# Stepwise changes to a minibinder for 3-hydroxyacyl-ACP dehydratase

The target is 3-hydroxyacyl-ACP dehydratase from Bacteroidota, or possibly one domain of it.

Target sequence: MLLKDFYTILEIDKKDIDNATALIELNKNHEIYKGHFPNNPVVPGVCLTQLIKEIIEVIEKKDLMLVYADYIKFMAIVNPEINNKLYIDLKIKVKENNNIQVTSETHFNGTVFYKFKGDFKAK

Starting binder sequence: MTKEQLMELYEELIKVLKEKGWKYAALADDDLPIIVFTTKKGNPYDVYLGLPIMILLQLDENGIYNVEIFNSNPEKAMKEFIEFLKQ

Predicted structure:
Amino acid sequence: MLLKDFYTILEIDKKDIDNATALIELNKNHEIYKGHFPNNPVVPGVCLTQLIKEIIEVIEKKDLMLVYADYIKFMAIVNPEINNKLYIDLKIKVKENNNIQVTSETHFNGTVFYKFKGDFKAK
Amino acid sequence: MTKEQLMELYEELIKVLKEKGWKYAALADDDLPIIVFTTKKGNPYDVYLGLPIMILLQLDENGIYNVEIFNSNPEKAMKEFIEFLKQ
Repeated sequence: MLLKDFYTILEIDKKDIDNATALIELNKNHEIYKGHFPNNPVVPGVCLTQLIKEIIEVIEKKDLMLVYADYIKFMAIVNPEINNKLYIDLKIKVKENNNIQVTSETHFNGTVFYKFKGDFKAK
Repeated sequence: MTKEQLMELYEELIKVLKEKGWKYAALADDDLPIIVFTTKKGNPYDVYLGLPIMILLQLDENGIYNVEIFNSNPEKAMKEFIEFLKQ
């Protein structure tokens, strides 16, 4: 797990075969925020992307690699001192080539922070 | 690109960041290095370097990310980015 001590998974709700929601809690005291940014903590965008991969790995019980990104959209900055809990809505489809296509939205309290669509492959 | 070639590019980026004296954090576990850093002038960058994909993010002064996605040939993209940083 690349993001060790960065977050904890509070809940995963597998709504059906294609849909899940995760609730995570960020570690607002993580050392990365000392440099990103002093007195203004911002979750790095690549960490939001890696978080998607790690949650899918938990759901699918597989080690995965990101092999294609259709889009990555940042709708609002995540400041963990303001928003330390995030919902991640996931639509998961296994393609004919066995790649896993994920469409996701990261949000909390009506604010959408991050949208991702891409493909993962089993390692 | 092989995993060995990926790690060579990762180490080259870190070497450039050290030579420039720029602050960085490297989050490498398993196969996928993530590097976040800020240039001397205060320009923040996020790098996701994997196989076969590279993602390059730049956060501007207005809090807007400039996003570049390289779905193929991450070796070329990373080499070009490293040369850009050396200038």

All structures and binding outcomes here are computational predictions, and none has been measured experimentally.

Step 1. Pro52Leu, in a binder loop, scores far below the starting design, our initial reference. Pro52 rests against target Val67, whereas with leucine the binder cannot be placed on the target with confidence. Losing proline's rigidity or adding bulk might disturb the loop, but there are no reliable new contacts to judge by. The change is dropped.

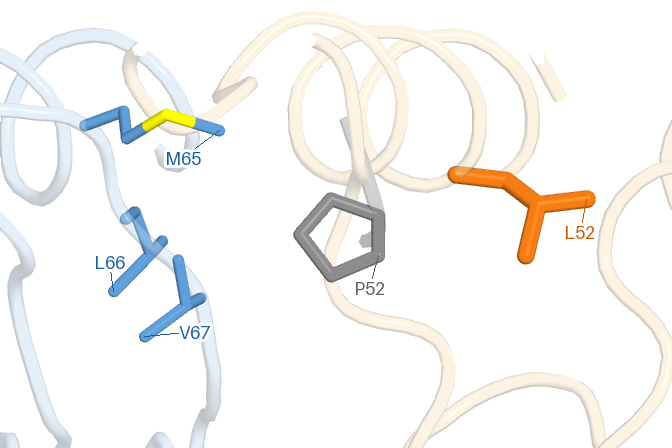
Pro52Leu laid onto the earlier design's pose near target Met65, Leu66 and Val67, with the old side chain gray, the new one orange and target residues blue. Throughout, dashed lines are the polar contacts of just the one model drawn; the text follows the consensus of the predictions, so the two can differ.

Step 2. Leu57Ile with Asn71Ser is inferior to the reference by the score. On the binder's fourth strand, isoleucine keeps leucine's contacts with target Gly45, Val46 and Phe74. At loop position 71, serine gives up asparagine's contact with target Tyr68 and its hydrogen bond to the target's Ala69 backbone. Hydrogen bonds from binder Tyr48 and Tyr65 also disappear. Either change could be responsible, and neither is kept.

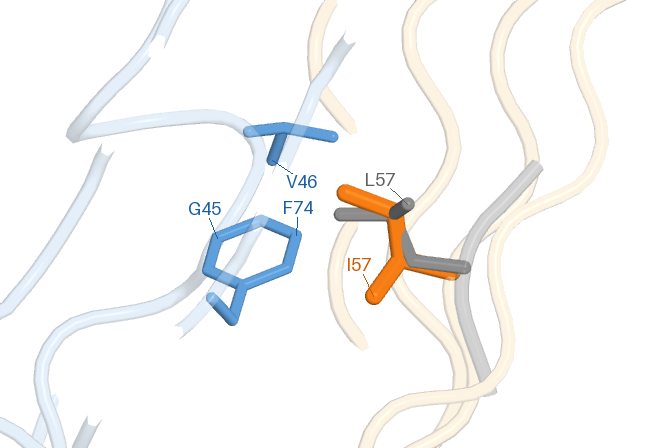
Leu57Ile beside target Gly45, Val46 and Phe74.

Step 3. Leu27Ile together with Asn71Val also scores below the reference. On the first strand, Leu27 touches target Leu3 and Ile32, while isoleucine meets Leu2, Ile32 and Cys47 and forms a backbone hydrogen bond with Leu3. Val71 only grazes target Val67, losing asparagine's hold on Tyr68 and Ala69. The contacts move in both directions, so the cause is unclear. The reference stays.

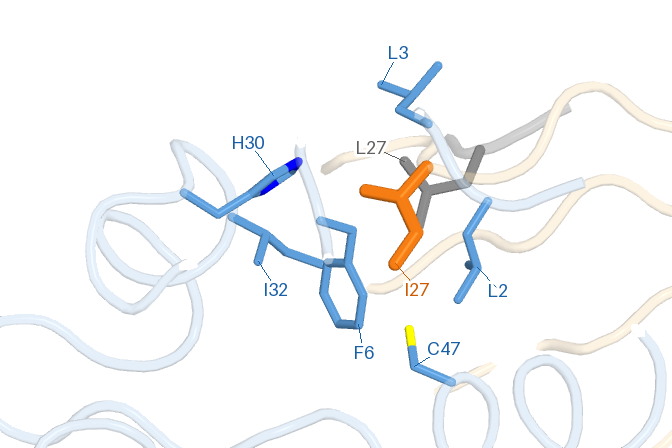
Leu27Ile among target Leu2, Leu3, Phe6, His30, Ile32 and Cys47.

Step 4. Asp46Glu, on the third strand, scores above the reference and replaces it. Aspartate touches target Val46 and hydrogen-bonds to the backbone of target Gly45 and Val46. Glutamate does the same and also lies against target Pro44. Gly45 and Val46 begin a helix, where exposed backbone NH groups typically welcome a negative charge. The extra methylene plausibly lets the carboxylate sit there comfortably while covering more surface.

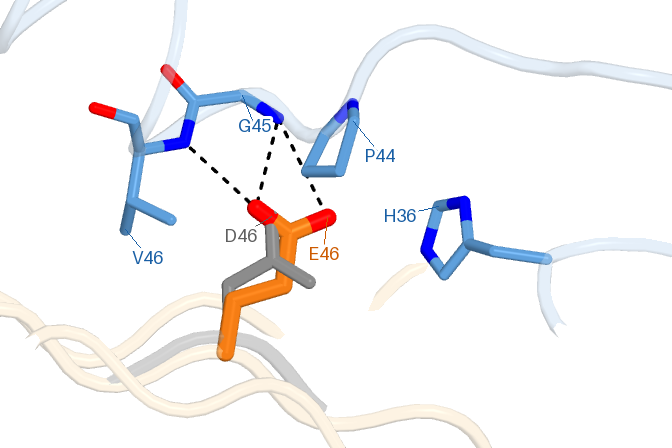
Asp46Glu with target His36, Pro44, Gly45 and Val46.

Step 5. With Leu59Ile and Asn71Phe, the design is far inferior by the score. Leu59, on the fourth strand, lies against target Phe37 and Ile77, but isoleucine, which branches closer to the backbone, only brushes Phe37. Phe71 touches target Tyr68 and Ala69 without asparagine's hydrogen bond, and binder Ile53 loses contact with those same residues. The ring may be displacing Ile53, although the weaker packing at 59 could matter as much. Both changes are discarded.

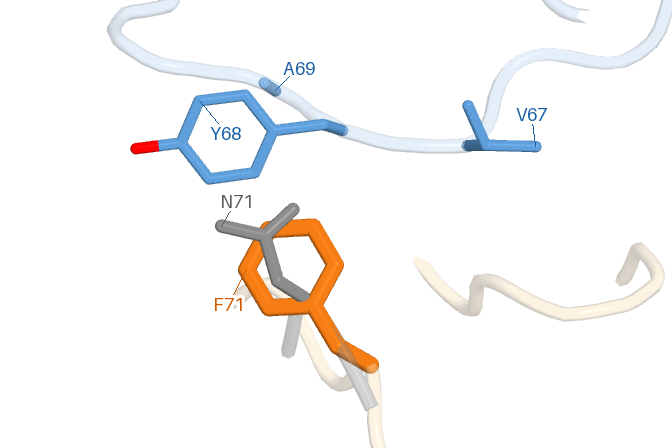
Asn71Phe next to target Val67, Tyr68 and Ala69.

Step 6. The pair Ala25Val and Leu32Glu is superior by the score and becomes the reference. On the first strand, valine settles against target Ile32, which alanine hardly reaches. On the second, binder Leu32 has no consistent partner, while glutamate forms salt bridges with target Lys53 and Lys123. Binder Leu51 and Pro52 also gain contact with target Met65, though binder Tyr48 lets go of Gln50. Fuller packing and complementary charge are both reasonable explanations, and this step cannot separate them.

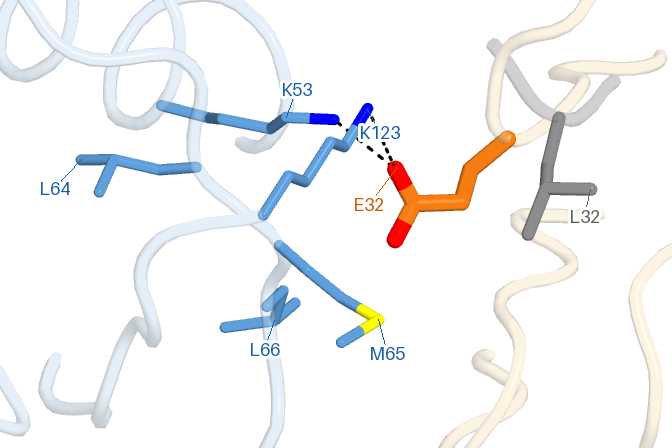
Leu32Glu with target Lys53, Leu64, Met65, Leu66 and Lys123.

Step 7. Ile53Tyr, on the fourth strand, scores far below the reference and is not kept. Isoleucine fits against target Leu66, Tyr68 and Ala69, whereas tyrosine retains only Leu66. Binder Tyr48 also shifts from target Leu66 toward Thr49 and Gln50. The likely reading is that this site suits a compact aliphatic side chain, and a long, flat ring cannot fill it in the same way.

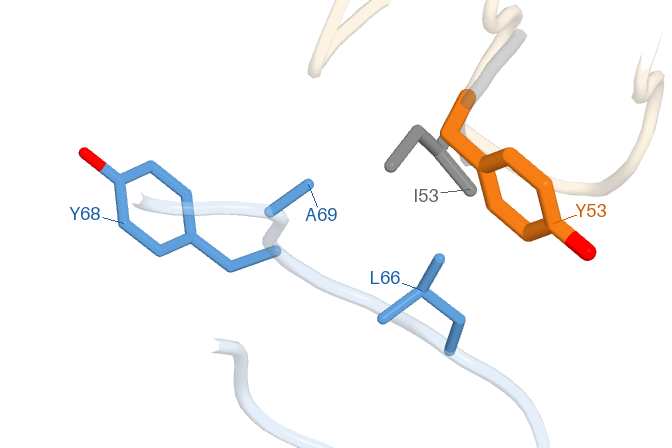
Ile53Tyr beside target Leu66, Tyr68 and Ala69.

Step 8. Asp30Glu, in a binder loop, scores about level with the reference, which stays in place. Neither residue makes a lasting contact with the target. The same lengthening helped at binder position 46, but here the extra reach apparently finds nothing to engage.

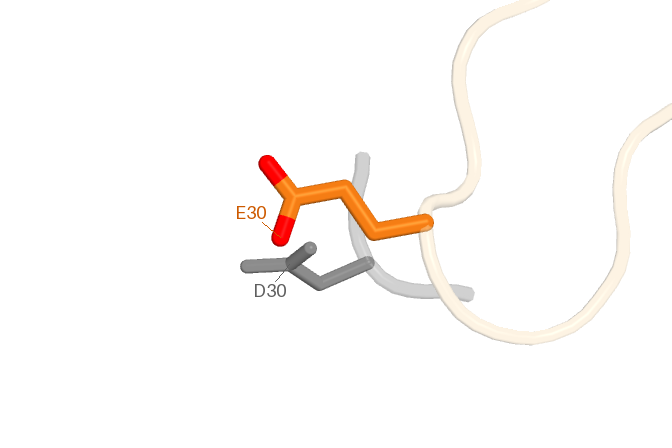
Asp30Glu, with no target residue close enough to be drawn.

Step 9. For Tyr65Ala, on the fifth strand, the score is essentially unchanged. Tyrosine hydrogen-bonds to the backbone of target Gly45 and touches Phe74. Alanine keeps only the Phe74 contact, and binder Leu59 loses target Ile77. The contacts do not explain why so large a truncation is tolerated, but the result suggests that this hydrogen bond is dispensable. The reference keeps Tyr65.

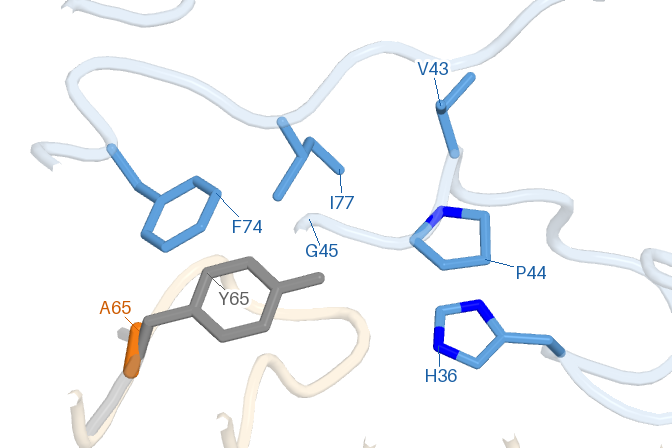
Tyr65Ala with target His36, Val43, Pro44, Gly45, Phe74 and Ile77.

Step 10. Combining Pro33Val and Pro52Asn gives a design that scores above the reference and takes its place. On the second strand, Pro33 has no stable target contact, and valine only skims target Leu2. Asn52 keeps proline's contact with target Val67 but loses Met65. Binder Glu32 now touches target Leu2 and hydrogen-bonds to Gln50, giving up Lys123. Valine generally suits a strand better than proline, so the benefit may come through the backbone, though neither change is isolated. Since position 52 accepts asparagine here, step 1 probably reflects a problem with leucine more than a need for proline.

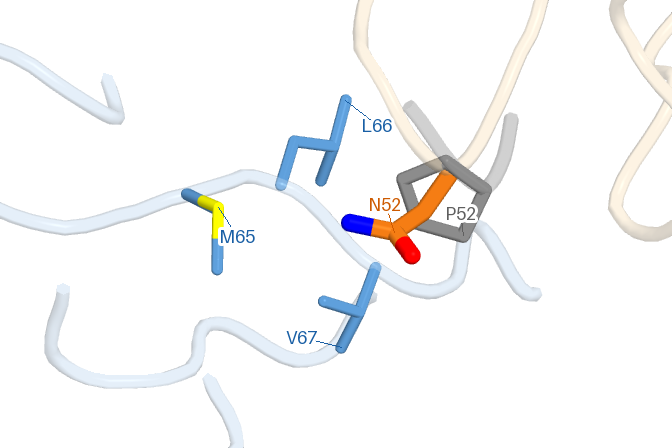
Pro52Asn near target Met65, Leu66 and Val67.

Step 11. Glu46Tyr with Tyr48Asn, both on the third strand, is far inferior by the score. In the reference, Glu46 hydrogen-bonds to target His36 as well as to the Gly45 and Val46 backbone. Tyrosine keeps the His36 bond and lies against His36, Pro44 and Val46, but the backbone bonds vanish. Asn48 still touches target Val46, as Tyr48 does. Removing the carboxylate from the start of the helix is a plausible cause, though shrinking residue 48 may contribute. Neither change is kept.

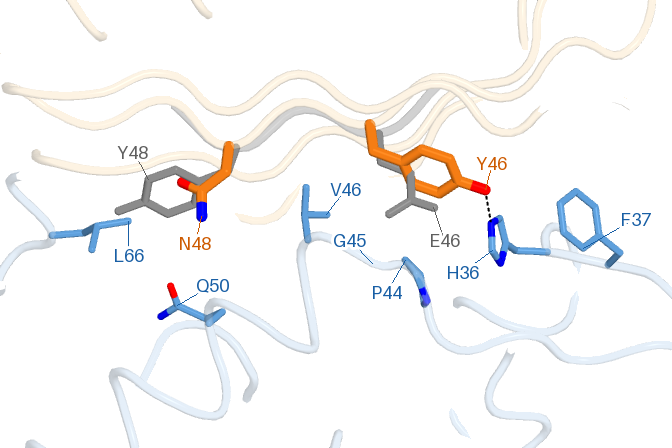
Glu46Tyr and Tyr48Asn with target His36, Phe37, Pro44, Gly45, Val46, Gln50 and Leu66.

Step 12. Val25Ala plus Asn71Lys scores on a par with the reference and is not adopted. Ala25 still reaches target Ile32, as valine does. Lys71 keeps the contact with target Tyr68 but lacks asparagine's hydrogen bond to the Ala69 backbone. Unless the changes offset each other, neither the larger side chain at 25 nor that bond counts for much.

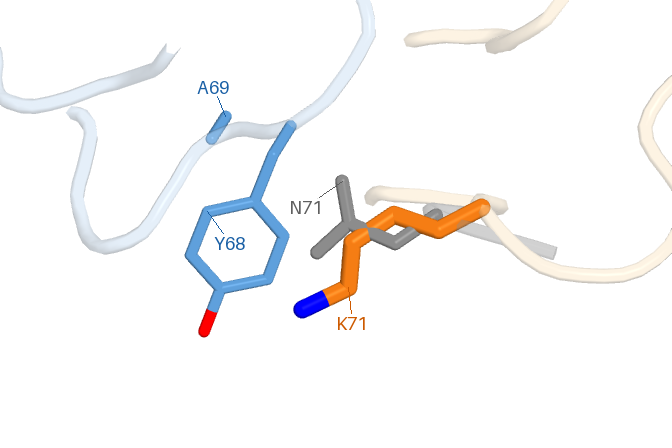
Asn71Lys beside target Tyr68 and Ala69.

Step 13. Asn71Ile on its own leaves the score about where it was, and the reference stands. Isoleucine touches target Tyr68 and, like lysine, gives up the bond to Ala69. This single change suggests that the bond is optional, so its loss is an unconvincing explanation for steps 2, 3 and 5. The accompanying changes at binder positions 57, 27 and 59 become more suspect, although serine, valine or phenylalanine at 71 could carry costs of their own.

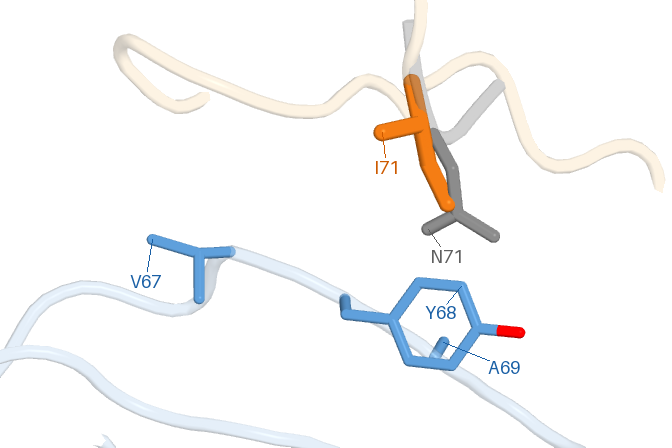
Asn71Ile next to target Val67, Tyr68 and Ala69.

Step 14. The design carrying Glu46Ser and Tyr48Phe scores below the reference and is set aside. Serine touches only target Val46, losing glutamate's contact with Pro44 and its hydrogen bonds to His36 and the helix backbone. Phe48 meets target Val46 just as tyrosine does. The visible losses point to position 46, where serine is short and uncharged, but a role for the missing Tyr48 hydroxyl cannot be excluded.

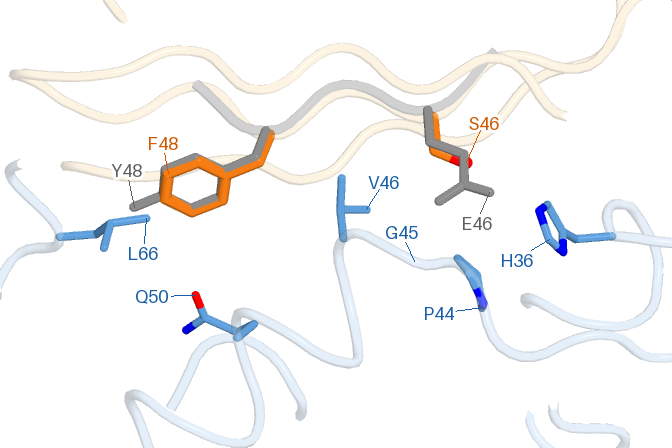
Glu46Ser and Tyr48Phe with target His36, Pro44, Gly45, Val46, Gln50 and Leu66.

Step 15. Glu32Leu and Pro44Ala together make no clear difference to the score and are not carried forward. Binder Leu32 keeps the contact with target Leu2 but loses glutamate's hydrogen bond to Gln50 and salt bridge to Lys53. On the third strand, Ala44 touches target Phe37 as proline does. Meanwhile binder Tyr48 regains target Gln50 and Leu66, which may compensate. The salt bridge therefore looks replaceable, a reason for caution in crediting it with step 6.

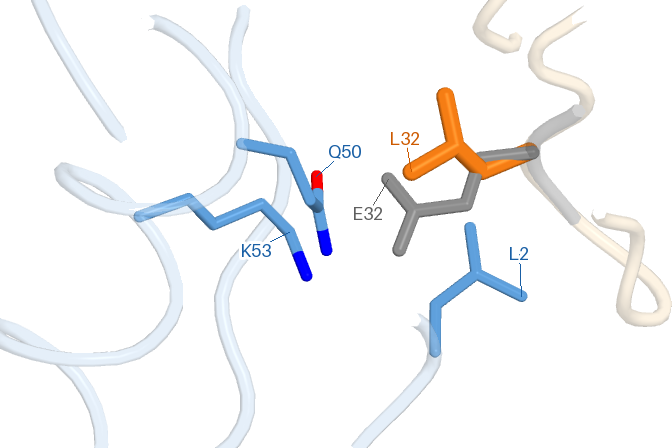
Glu32Leu near target Leu2, Gln50 and Lys53.

Step 16. Ala28Val with Glu32Tyr roughly ties the reference, which is retained. On the first strand, Ala28 has only a faint contact with target Leu2, and valine has no persistent partner. Tyr32 gives up target Leu2 and Lys53, but lies against Gln50 and hydrogen-bonds both to it and to the Met1 backbone. Binder Asp31 takes over the salt bridge with Lys53. This region seems able to satisfy the target's polar groups in several ways.

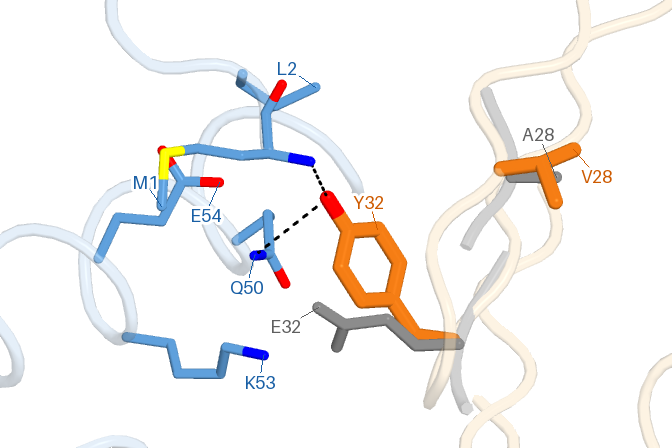
Glu32Tyr and Ala28Val with target Met1, Leu2, Gln50, Lys53 and Glu54.

Step 17. By the score, Glu46Asp combined with Ile53Tyr is far inferior to the reference, and both are dropped. Aspartate keeps target His36 and Val46 but loses Pro44 and the backbone hydrogen bonds. Tyr53 again touches only target Leu66, abandoning Tyr68 and Ala69. Steps 4 and 7 each favor the reference residue in isolation, so both changes probably cost something, though tyrosine alone could account for a drop this large.

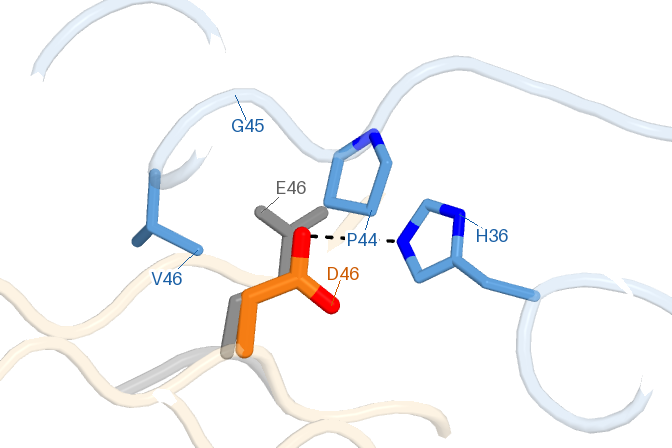
Glu46Asp with target His36, Pro44, Gly45 and Val46.

Step 18. Ile55Met, on the fourth strand, scores about the same as the reference and is not kept. Methionine preserves isoleucine's contact with target Ile72 and extends to Thr49, while binder Ile53 trades target Ala69 for Val67. The site appears to accept a longer, flexible nonpolar side chain without rewarding its reach.

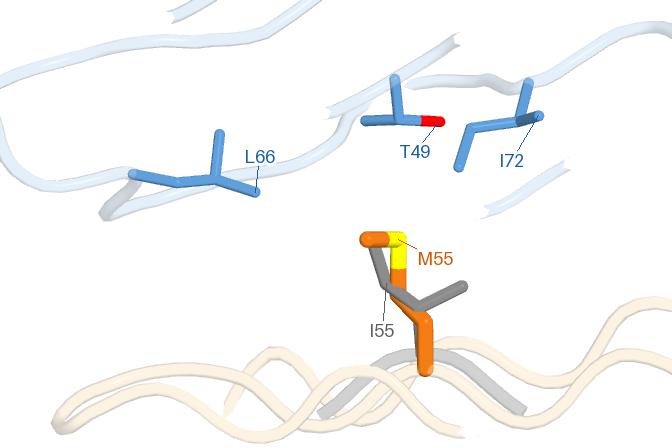
Ile55Met among target Thr49, Leu66 and Ile72.

The best design is the reference set in step 10, carrying Ala25Val, Leu32Glu, Pro33Val, Asp46Glu and Pro52Asn. It scores far above the starting design, and its interface is predicted with confidence.

Final binder sequence: MTKEQLMELYEELIKVLKEKGWKYVALADDDEVIIVFTTKKGNPYEVYLGLNIMILLQLDENGIYNVEIFNSNPEKAMKEFIEFLKQ

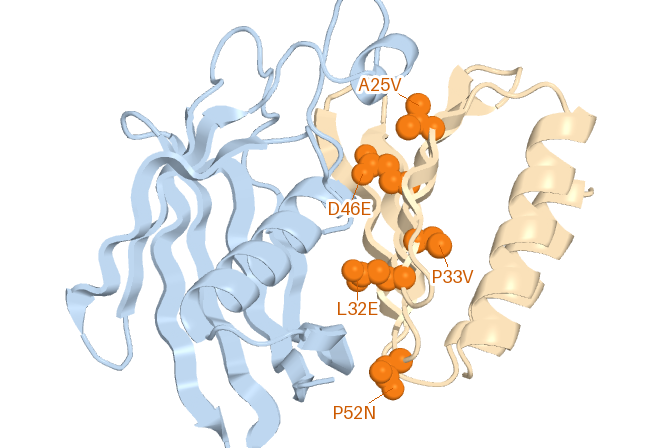
The final complex, with the target pale blue, the binder pale orange and side chains that differ from the start shown as orange spheres.

The predictions favor a binder sheet that presents mostly nonpolar side chains around a well-placed acid. The clearest preferences are glutamate at binder position 46, reaching target His36, Pro44 and the backbone of Gly45 and Val46, and isoleucine at binder position 53, fitting against target Leu66, Tyr68 and Ala69. Around them, binder Ile34 and Tyr48 cover target Val46, binder Val36 meets target Ile32, His36 and Pro44, and binder Ile55 and Ile69 cover target Ile72. Binder Leu57 and Leu59 reach target Phe74, Phe37 and Ile77. The evidence for these surrounding positions comes mostly from contacts or paired changes.

The modelled interface is more permissive elsewhere. Binder Asp31 and Glu32 complement target Lys123 and Lys53, but position 32 also accepts leucine or tyrosine in the pairs tried, and positions 25, 30, 44, 55, 65 and 71 each tolerate an alternative. The predictions favor keeping Val33 and Asn52 together and avoiding tyrosine at 53, leucine at 52 and any of the tested replacements for Glu46. More tentatively, they argue against swapping leucine for isoleucine at binder positions 27, 57 and 59.